# Mutating a minibinder against a NIPSNAP domain-containing protein

The target was a NIPSNAP domain-containing protein from Gemmatimonadota.

Target sequence: MKTIHTSLAACLVIAAASGITETAGAQASTRAYREGSVIQVSYIRTKPGMFDRYMQYLDGPYKTNLEAQKAAGIVLDYGIYASDPRTPTDHDILLTVVYKNWGALDNLADRSDAIVNRALQSTPEQRAQQFIDRGAMRESLGSRTYQQLLLK

Starting minibinder: SPRSSSSRRALRVLERIERRLRDLLRRARRAKRRARSAAEREALSYRIDSARDLQRMIRRFKRRIRNGGDPTFKFFIFLFS

A model of the two together, with the target as the first chain:
Amino acid sequence: MKTIHTSLAACLVIAAASGITETAGAQASTRAYREGSVIQVSYIRTKPGMFDRYMQYLDGPYKTNLEAQKAAGIVLDYGIYASDPRTPTDHDILLTVVYKNWGALDNLADRSDAIVNRALQSTPEQRAQQFIDRGAMRESLGSRTYQQLLLK
Amino acid sequence: SPRSSSSRRALRVLERIERRLRDLLRRARRAKRRARSAAEREALSYRIDSARDLQRMIRRFKRRIRNGGDPTFKFFIFLFS
């Protein structure tokens, strides 16, 4: 905001239009932020010597599934990030999946099952076994869900 | 809550995985007892340890679902991670 001691003649019309639009908006429009997407982050620690093997899995069935969910509009985007090694107990990979909002997570499995079955050409039983087998490549250290906040 | 249809289905999937892990552990321990080389024994020990890690994680998910948390989307995402 320019200072009020600036030229009075030049500023009056602009200030009046500005004030009206700000007060006419919804209460959410007066905050310094708005809510964006919802991001699920998985913290992964690969087992010794297994980083490249796990990356091959991510480049294969993991990517295939997430691209199919993205094409269907369930997933907005996804990411894979490597962190620098600090301790043997730290994660070395983050997996991120972006959803439109909290509601997009409701009944996620039910909404995704047909897409997953077709994309991976596998049964839930086969995927359960593959999940068990991946235990040799990595450990999951948990996950967290974040609400993106966008500054105005 | 464990009363929702989504929670009940997640618990059924988790119980199926637990059954498979028990079978895997039983077979791997038997094979380890019969192993004839150090390399084979080491590979089987690694598989046993990995399966036990996963059992602990599955038990944690079951507790969270039963205690009224609704981590069904987290479990679904975890299955593919």

All structures and changes in binding described here were computational predictions, and none was measured at the bench.

## Helix 2 and the target's Phe131

The first mutant, Ser50Lys/Leu54Phe, had far weaker predicted binding than the starting design. In binder helix 2, Ser50 had formed hydrogen bonds with the target's Lys47 and Gly135 backbone, while Leu54 lay against target Phe131 and Ile132. The mutant could not be placed reliably. Charge repulsion and crowding were both plausible causes, and the starting design remained the current lead.

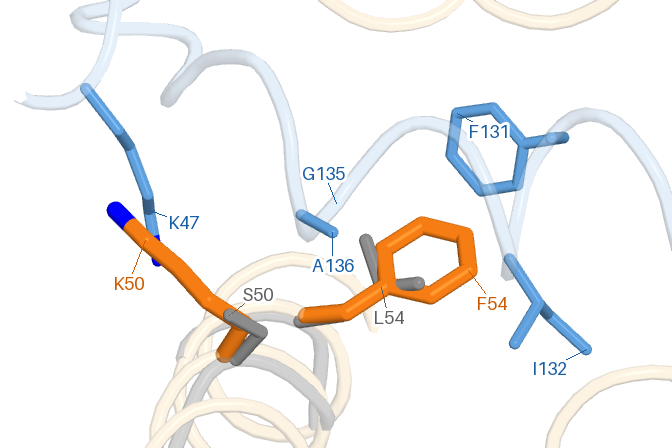
Ser50Lys/Leu54Phe overlaid on the earlier pose, with old side chains gray, new ones orange and target residues, including Lys47, Phe131 and Ile132, blue. Here and below, any dashes link polar atoms that lie close in one sampled model; a bond that most other predictions lack is treated as absent in the text.

Asp53Trp left predicted binding essentially unchanged and was not kept. Binder Asp53 had sat near a like charge, target Glu139, whereas tryptophan reached target Phe131, Ser140 and Gly142. The binder shifted, gaining some helix 1 contacts and losing others, so the effects may have cancelled.

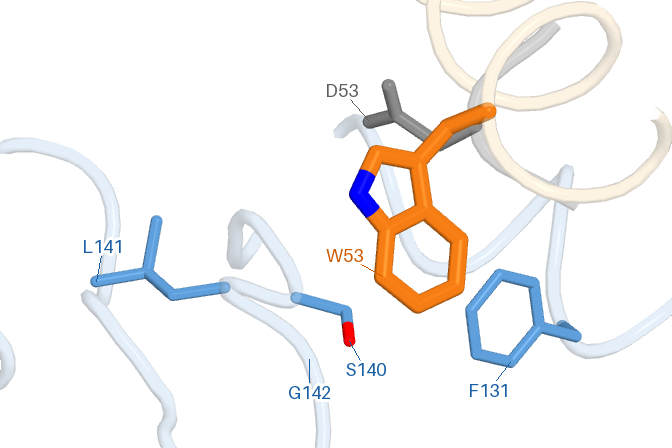
Asp53Trp near target Phe131, Ser140 and Gly142, with the old binder overlaid on the new pose.

## Around the target's Gln40 and Ile132

Arg47Lys/Ile77Thr improved predicted binding and became the current lead. In binder helix 3, Ile77 had touched target Gln40, Tyr99 and Leu108; threonine kept the Gln40 contact and added a hydrogen bond to it. In helix 2, Arg47 had only grazed target Asp133, and lysine found no consistent partner. Pairing a hydroxyl with glutamine's polar amide was a plausible benefit, although this mutant did not separate the two mutations.

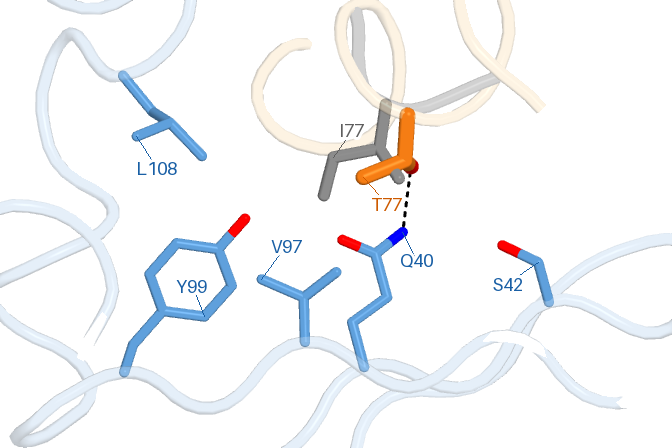
Ile77Thr beside target Gln40, Tyr99 and Leu108.

With Arg20His/Leu54Val, predicted binding was greatly reduced. Arg20, in binder helix 1, had touched target Glu125 and Ile132 and hydrogen-bonded to Gln129, but histidine retained only Glu125. Valine at position 54 still met target Phe131 and Ile132 but lost Gly135. Both replacements were shorter, so lost reach at either site could have mattered.

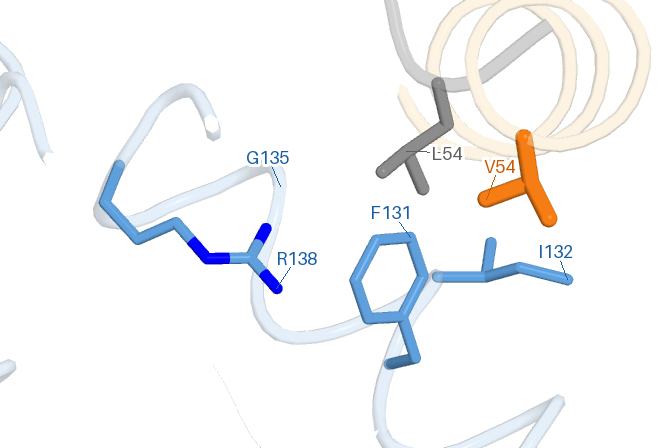
Leu54Val beside target Phe131, Ile132 and Gly135.

Leu21Met/Thr77Glu made little difference to predicted binding, and the current lead stood. Methionine preserved the helix 1 contact with target Ile132. Glutamate lay against target Gln40 and Val97 without threonine's hydrogen bond, while new contacts appeared elsewhere, including binder Lys74 with target Gln40. Position 77 seemed to tolerate another polar residue, though compensation by Met21 was possible.

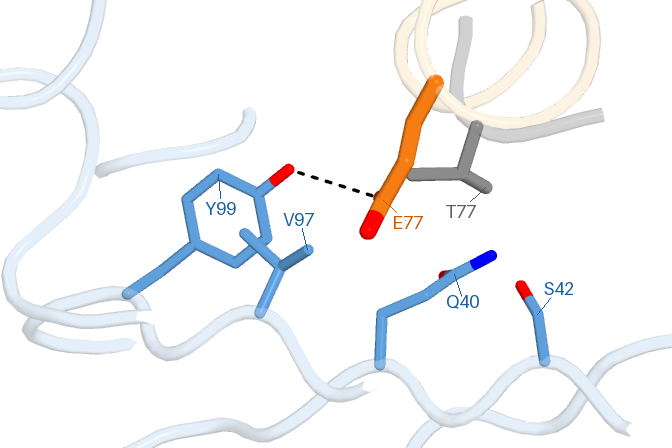
Thr77Glu near target Gln40 and Val97.

Predicted binding was much weaker for Ile17Arg/Leu54Ala. Ile17, in binder helix 1, had rested on target Ala128, Phe131 and Ile132, sharing a hydrophobic patch with binder Leu54. No dependable arrangement emerged for the mutant. Bringing a charge to that patch while removing nonpolar surface probably undermined it.

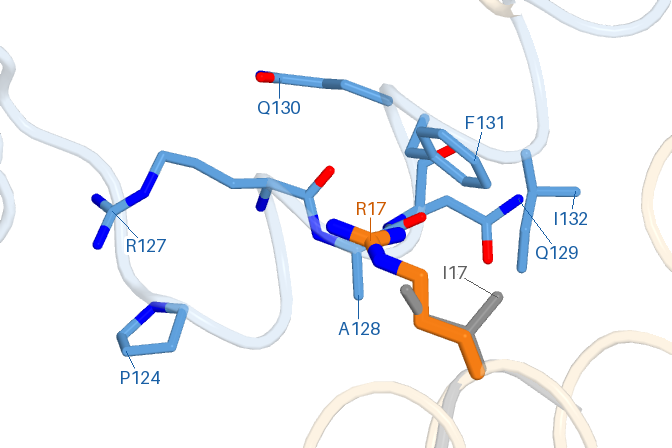
Ile17Arg overlaid on the earlier pose, near target Ala128, Phe131 and Ile132.

## Side chains of helices 1 and 3

Phe75His sharply reduced predicted binding. Phe75, in binder helix 3, had no persistent contact with the target, whereas histidine touched target Ala109. The contacts did not explain the loss; the phenyl ring may have supported the binder's own structure.

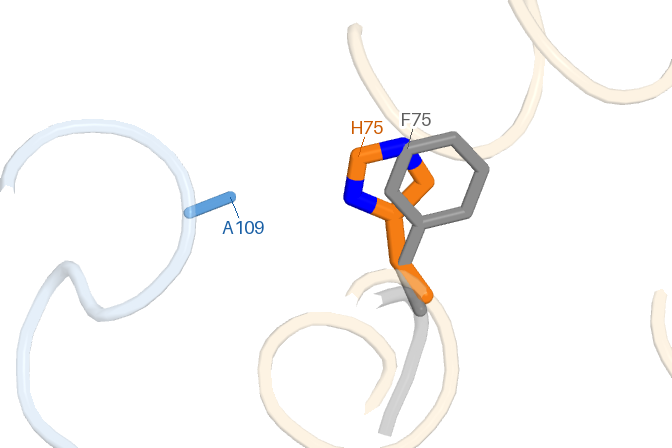
Phe75His beside target Ala109.

The Ile17Phe mutant was also predicted to bind far more weakly. The binder moved, and position 17 exchanged target Ala128, Phe131 and Ile132 for Glu125. Binder Arg9 lost its salt bridge to target Asp110, and binder Leu21 lost touch with target Ile132. The larger, rigid ring apparently did not fit where isoleucine had sat.

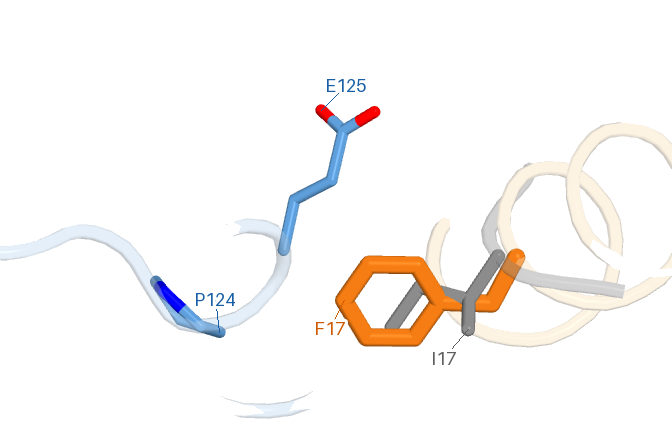
Ile17Phe near target Pro124 and Glu125, with the old binder overlaid on the new pose.

Thr77Val weakened predicted binding. Valine still touched target Gln40 but could not form the hydrogen bond. Because valine has nearly threonine's shape, with a methyl replacing the hydroxyl, this comparison pointed to the value of polarity here, consistent with the tolerated glutamate.

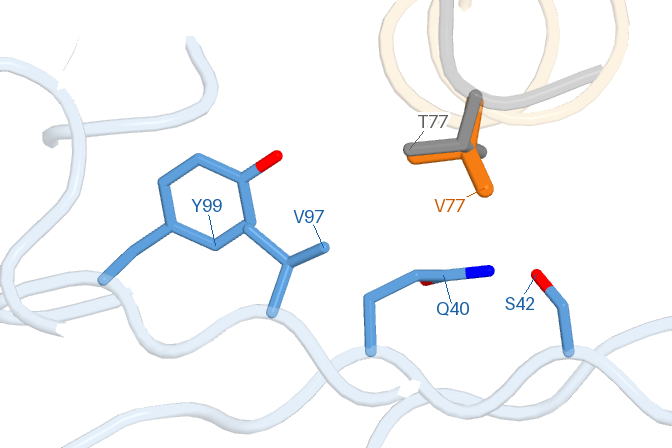
Thr77Val beside target Gln40, Ser42, Val97 and Tyr99.

For Ile17Val/Arg20Gln, predicted binding fell steeply. In the current lead, these helix 1 residues had together covered target Glu125, Ala128, Gln129, Phe131 and Ile132. The mutations shortened both and removed a positive charge, but the mutant's placement was too uncertain to show which contacts suffered.

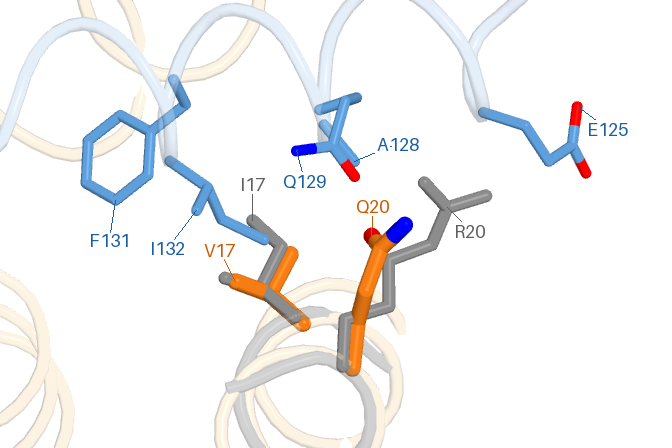
Ile17Val/Arg20Gln overlaid on the earlier pose, near target Glu125, Ala128, Gln129, Phe131 and Ile132.

Ile17Val alone was enough to reduce predicted binding greatly. Valine still reached target Ala128, Phe131 and Ile132, so the contact partners offered no explanation. Being one carbon smaller, it may have filled the space less snugly. Together with the phenylalanine result, this suggested a narrow tolerance for size and shape.

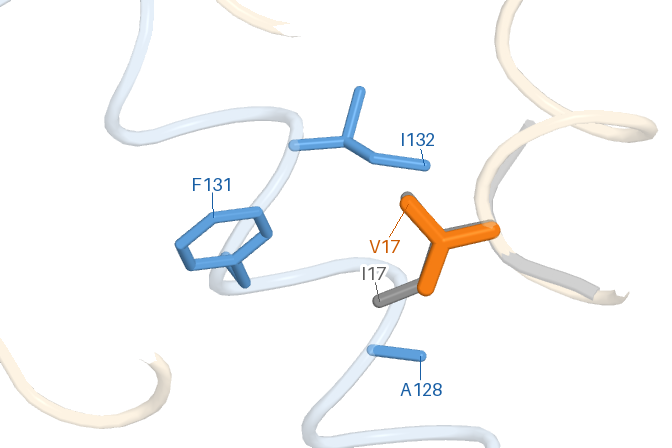
Ile17Val against target Ala128, Phe131 and Ile132.

## The hydrophobic cluster around target Phe131

Ile58Ala gave much weaker predicted binding. Ile58, in binder helix 2, had leaned on target Phe131, while alanine made no lasting target contact. New helix 1 contacts with target Asp110 and Glu125 did not make up the difference. Trimming the side chain probably left a gap beside the aromatic ring.

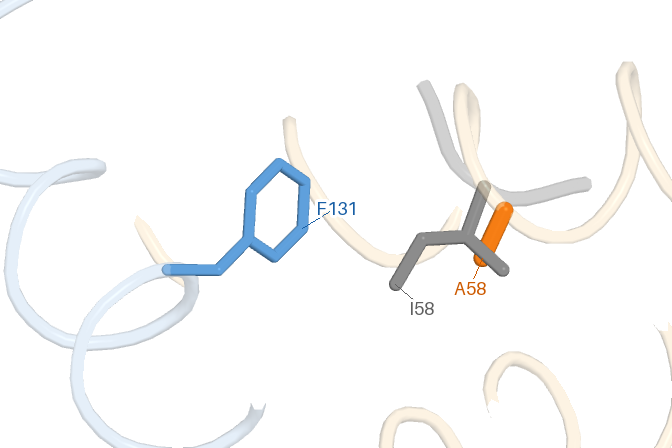
Ile58Ala beside target Phe131.

Predicted binding was reduced by Pro2Gly/Leu54Met. Pro2, at the start of binder helix 1, had only brushed target Asn107, and glycine had no regular partner. Methionine at position 54 kept target Ile132 and Gly135 but lost Phe131. Branched leucine may have fitted the ring better, although glycine's flexibility could also have contributed.

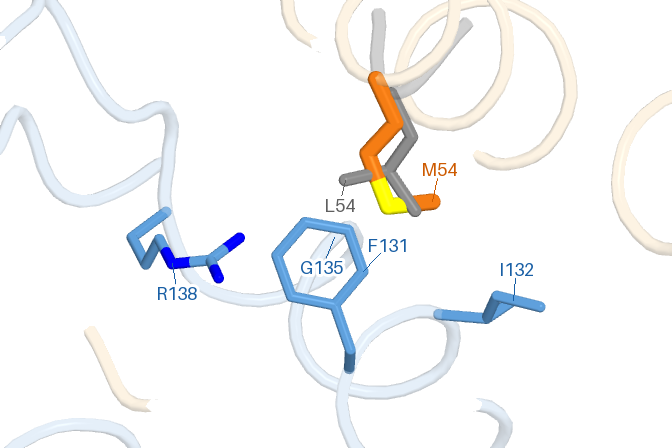
Leu54Met near target Phe131, Ile132 and Gly135.

Leu79Met strengthened predicted binding and joined Arg47Lys/Ile77Thr in the current lead. At this helix 3 position, both side chains touched target Phe131, and the backbone hydrogen bond to target Arg134 persisted. Elsewhere, binder Phe73 lost contact with target Leu108. These contacts did not account for the gain, but flexible methionine may have settled more comfortably against the ring.

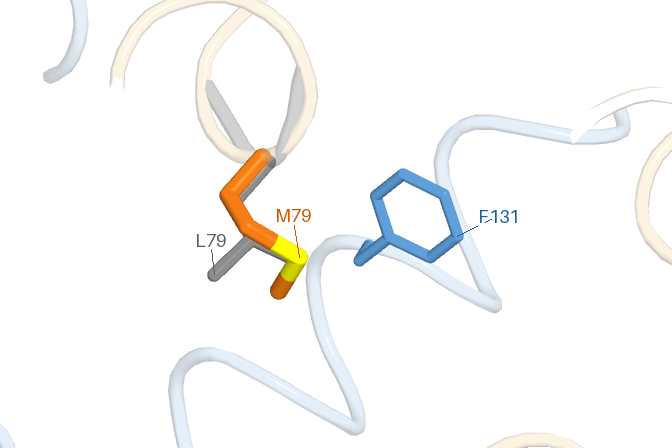
Leu79Met against target Phe131.

## The ends of helix 3 and the face of helix 2

With Thr72Ser, predicted binding stayed about the same. Thr72, in binder helix 3, had scarcely reached target Ala109. Serine touched target Asn107 and Leu108 and hydrogen-bonded to the backbones of Leu108 and Ala109. However, binder Ser6 lost its hydrogen bond to target Asp110, and binder Asp70 approached the like-charged target Asp106. These changes may have offset one another, and the mutation was not retained.

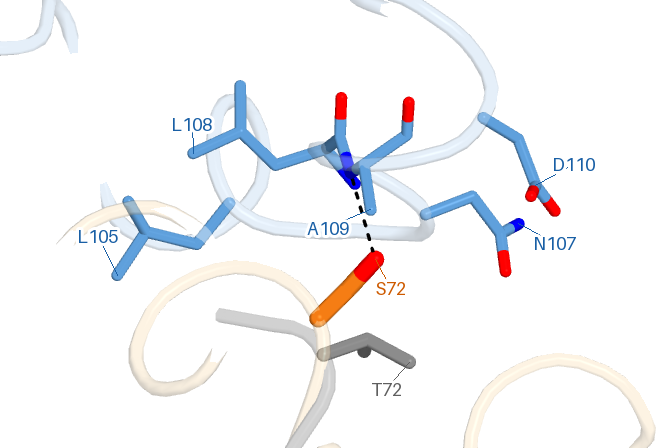
Thr72Ser beside target Asn107, Leu108 and Ala109.

Tyr46Asp/Ser81Thr had weaker predicted binding than the current lead. In helix 2, aspartate traded tyrosine's hydrogen bond to the target Ala136 backbone for a salt bridge with target Lys47. At the binder's C-terminus, threonine kept the backbone hydrogen bonds to target Arg134 and Arg138 and added contact with Ile44. Meanwhile, binder Ile17 slid from target Phe131 and Ile132 toward Pro124 and Glu125, which may have outweighed the local gains.

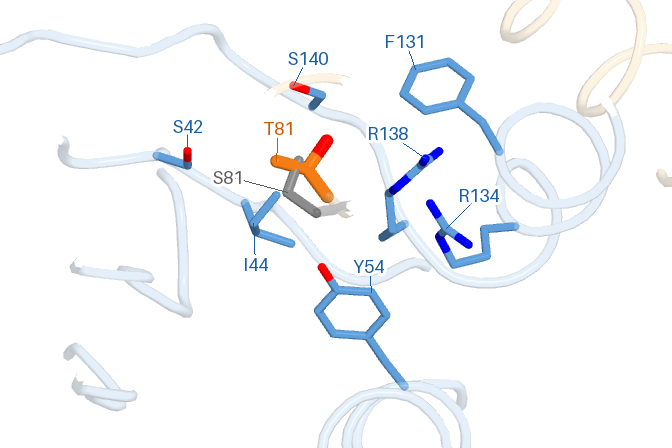
Ser81Thr near target Ile44, Arg134 and Arg138.

Leu54Trp/Phe80Met greatly reduced predicted binding. Binder Leu54 had fitted against target Phe131, Ile132 and Gly135, and Phe80, in helix 3, against target Val116, Leu120 and Arg127. The mutant yielded no trustworthy complex. Tryptophan may have been too bulky, or methionine a poor substitute for the ring.

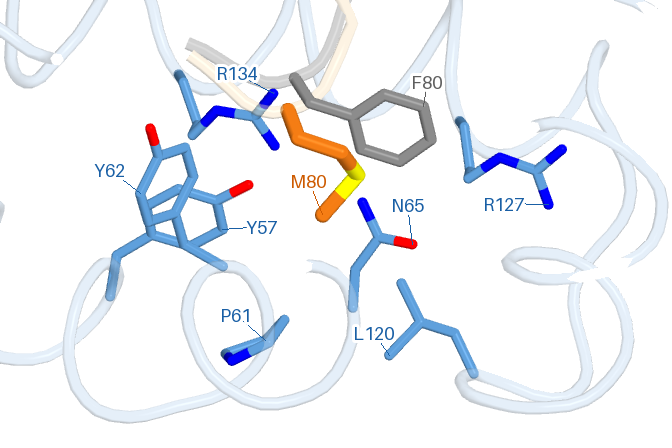
Phe80Met overlaid on the earlier pose, near target Tyr57, Leu120 and Arg127.

## The whole interface

The best design carried Arg47Lys/Ile77Thr/Leu79Met, and its predicted binding was far stronger than that of the starting design.

Final minibinder: SPRSSSSRRALRVLERIERRLRDLLRRARRAKRRARSAAEREALSYKIDSARDLQRMIRRFKRRIRNGGDPTFKFFTFMFS

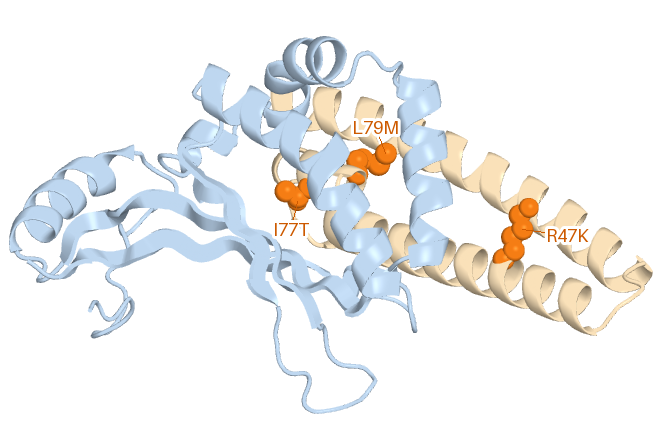
The final complex, with the target pale blue, the binder pale orange and the Arg47Lys/Ile77Thr/Leu79Met side chains as orange spheres.

The predictions favored closely fitted, nonaromatic hydrophobic side chains at binder positions 17, 54, 58 and 79, all meeting target Phe131. Isoleucine was preferred at 17 and 58, and methionine at 79. Every mutant replacing Leu54 fared worse, although each carried a second mutation. Binder Phe75 was also worth keeping despite lacking a regular target partner.

Among polar contacts, the predictions favored threonine at binder position 77, hydrogen-bonded to target Gln40. The best design also kept the long, positive Arg20 by target Glu125 and Gln129, the small Ser50 by target Lys47, and the aromatic Phe80 on target Val116 and Leu120, though none was tested alone.

The changes to avoid, by these predictions, were shrinking or enlarging Ile17, trimming Ile58 and making position 77 nonpolar. Extra contacts elsewhere brought no net gain when the binder also gave up part of its fit around target Phe131 and Ile132.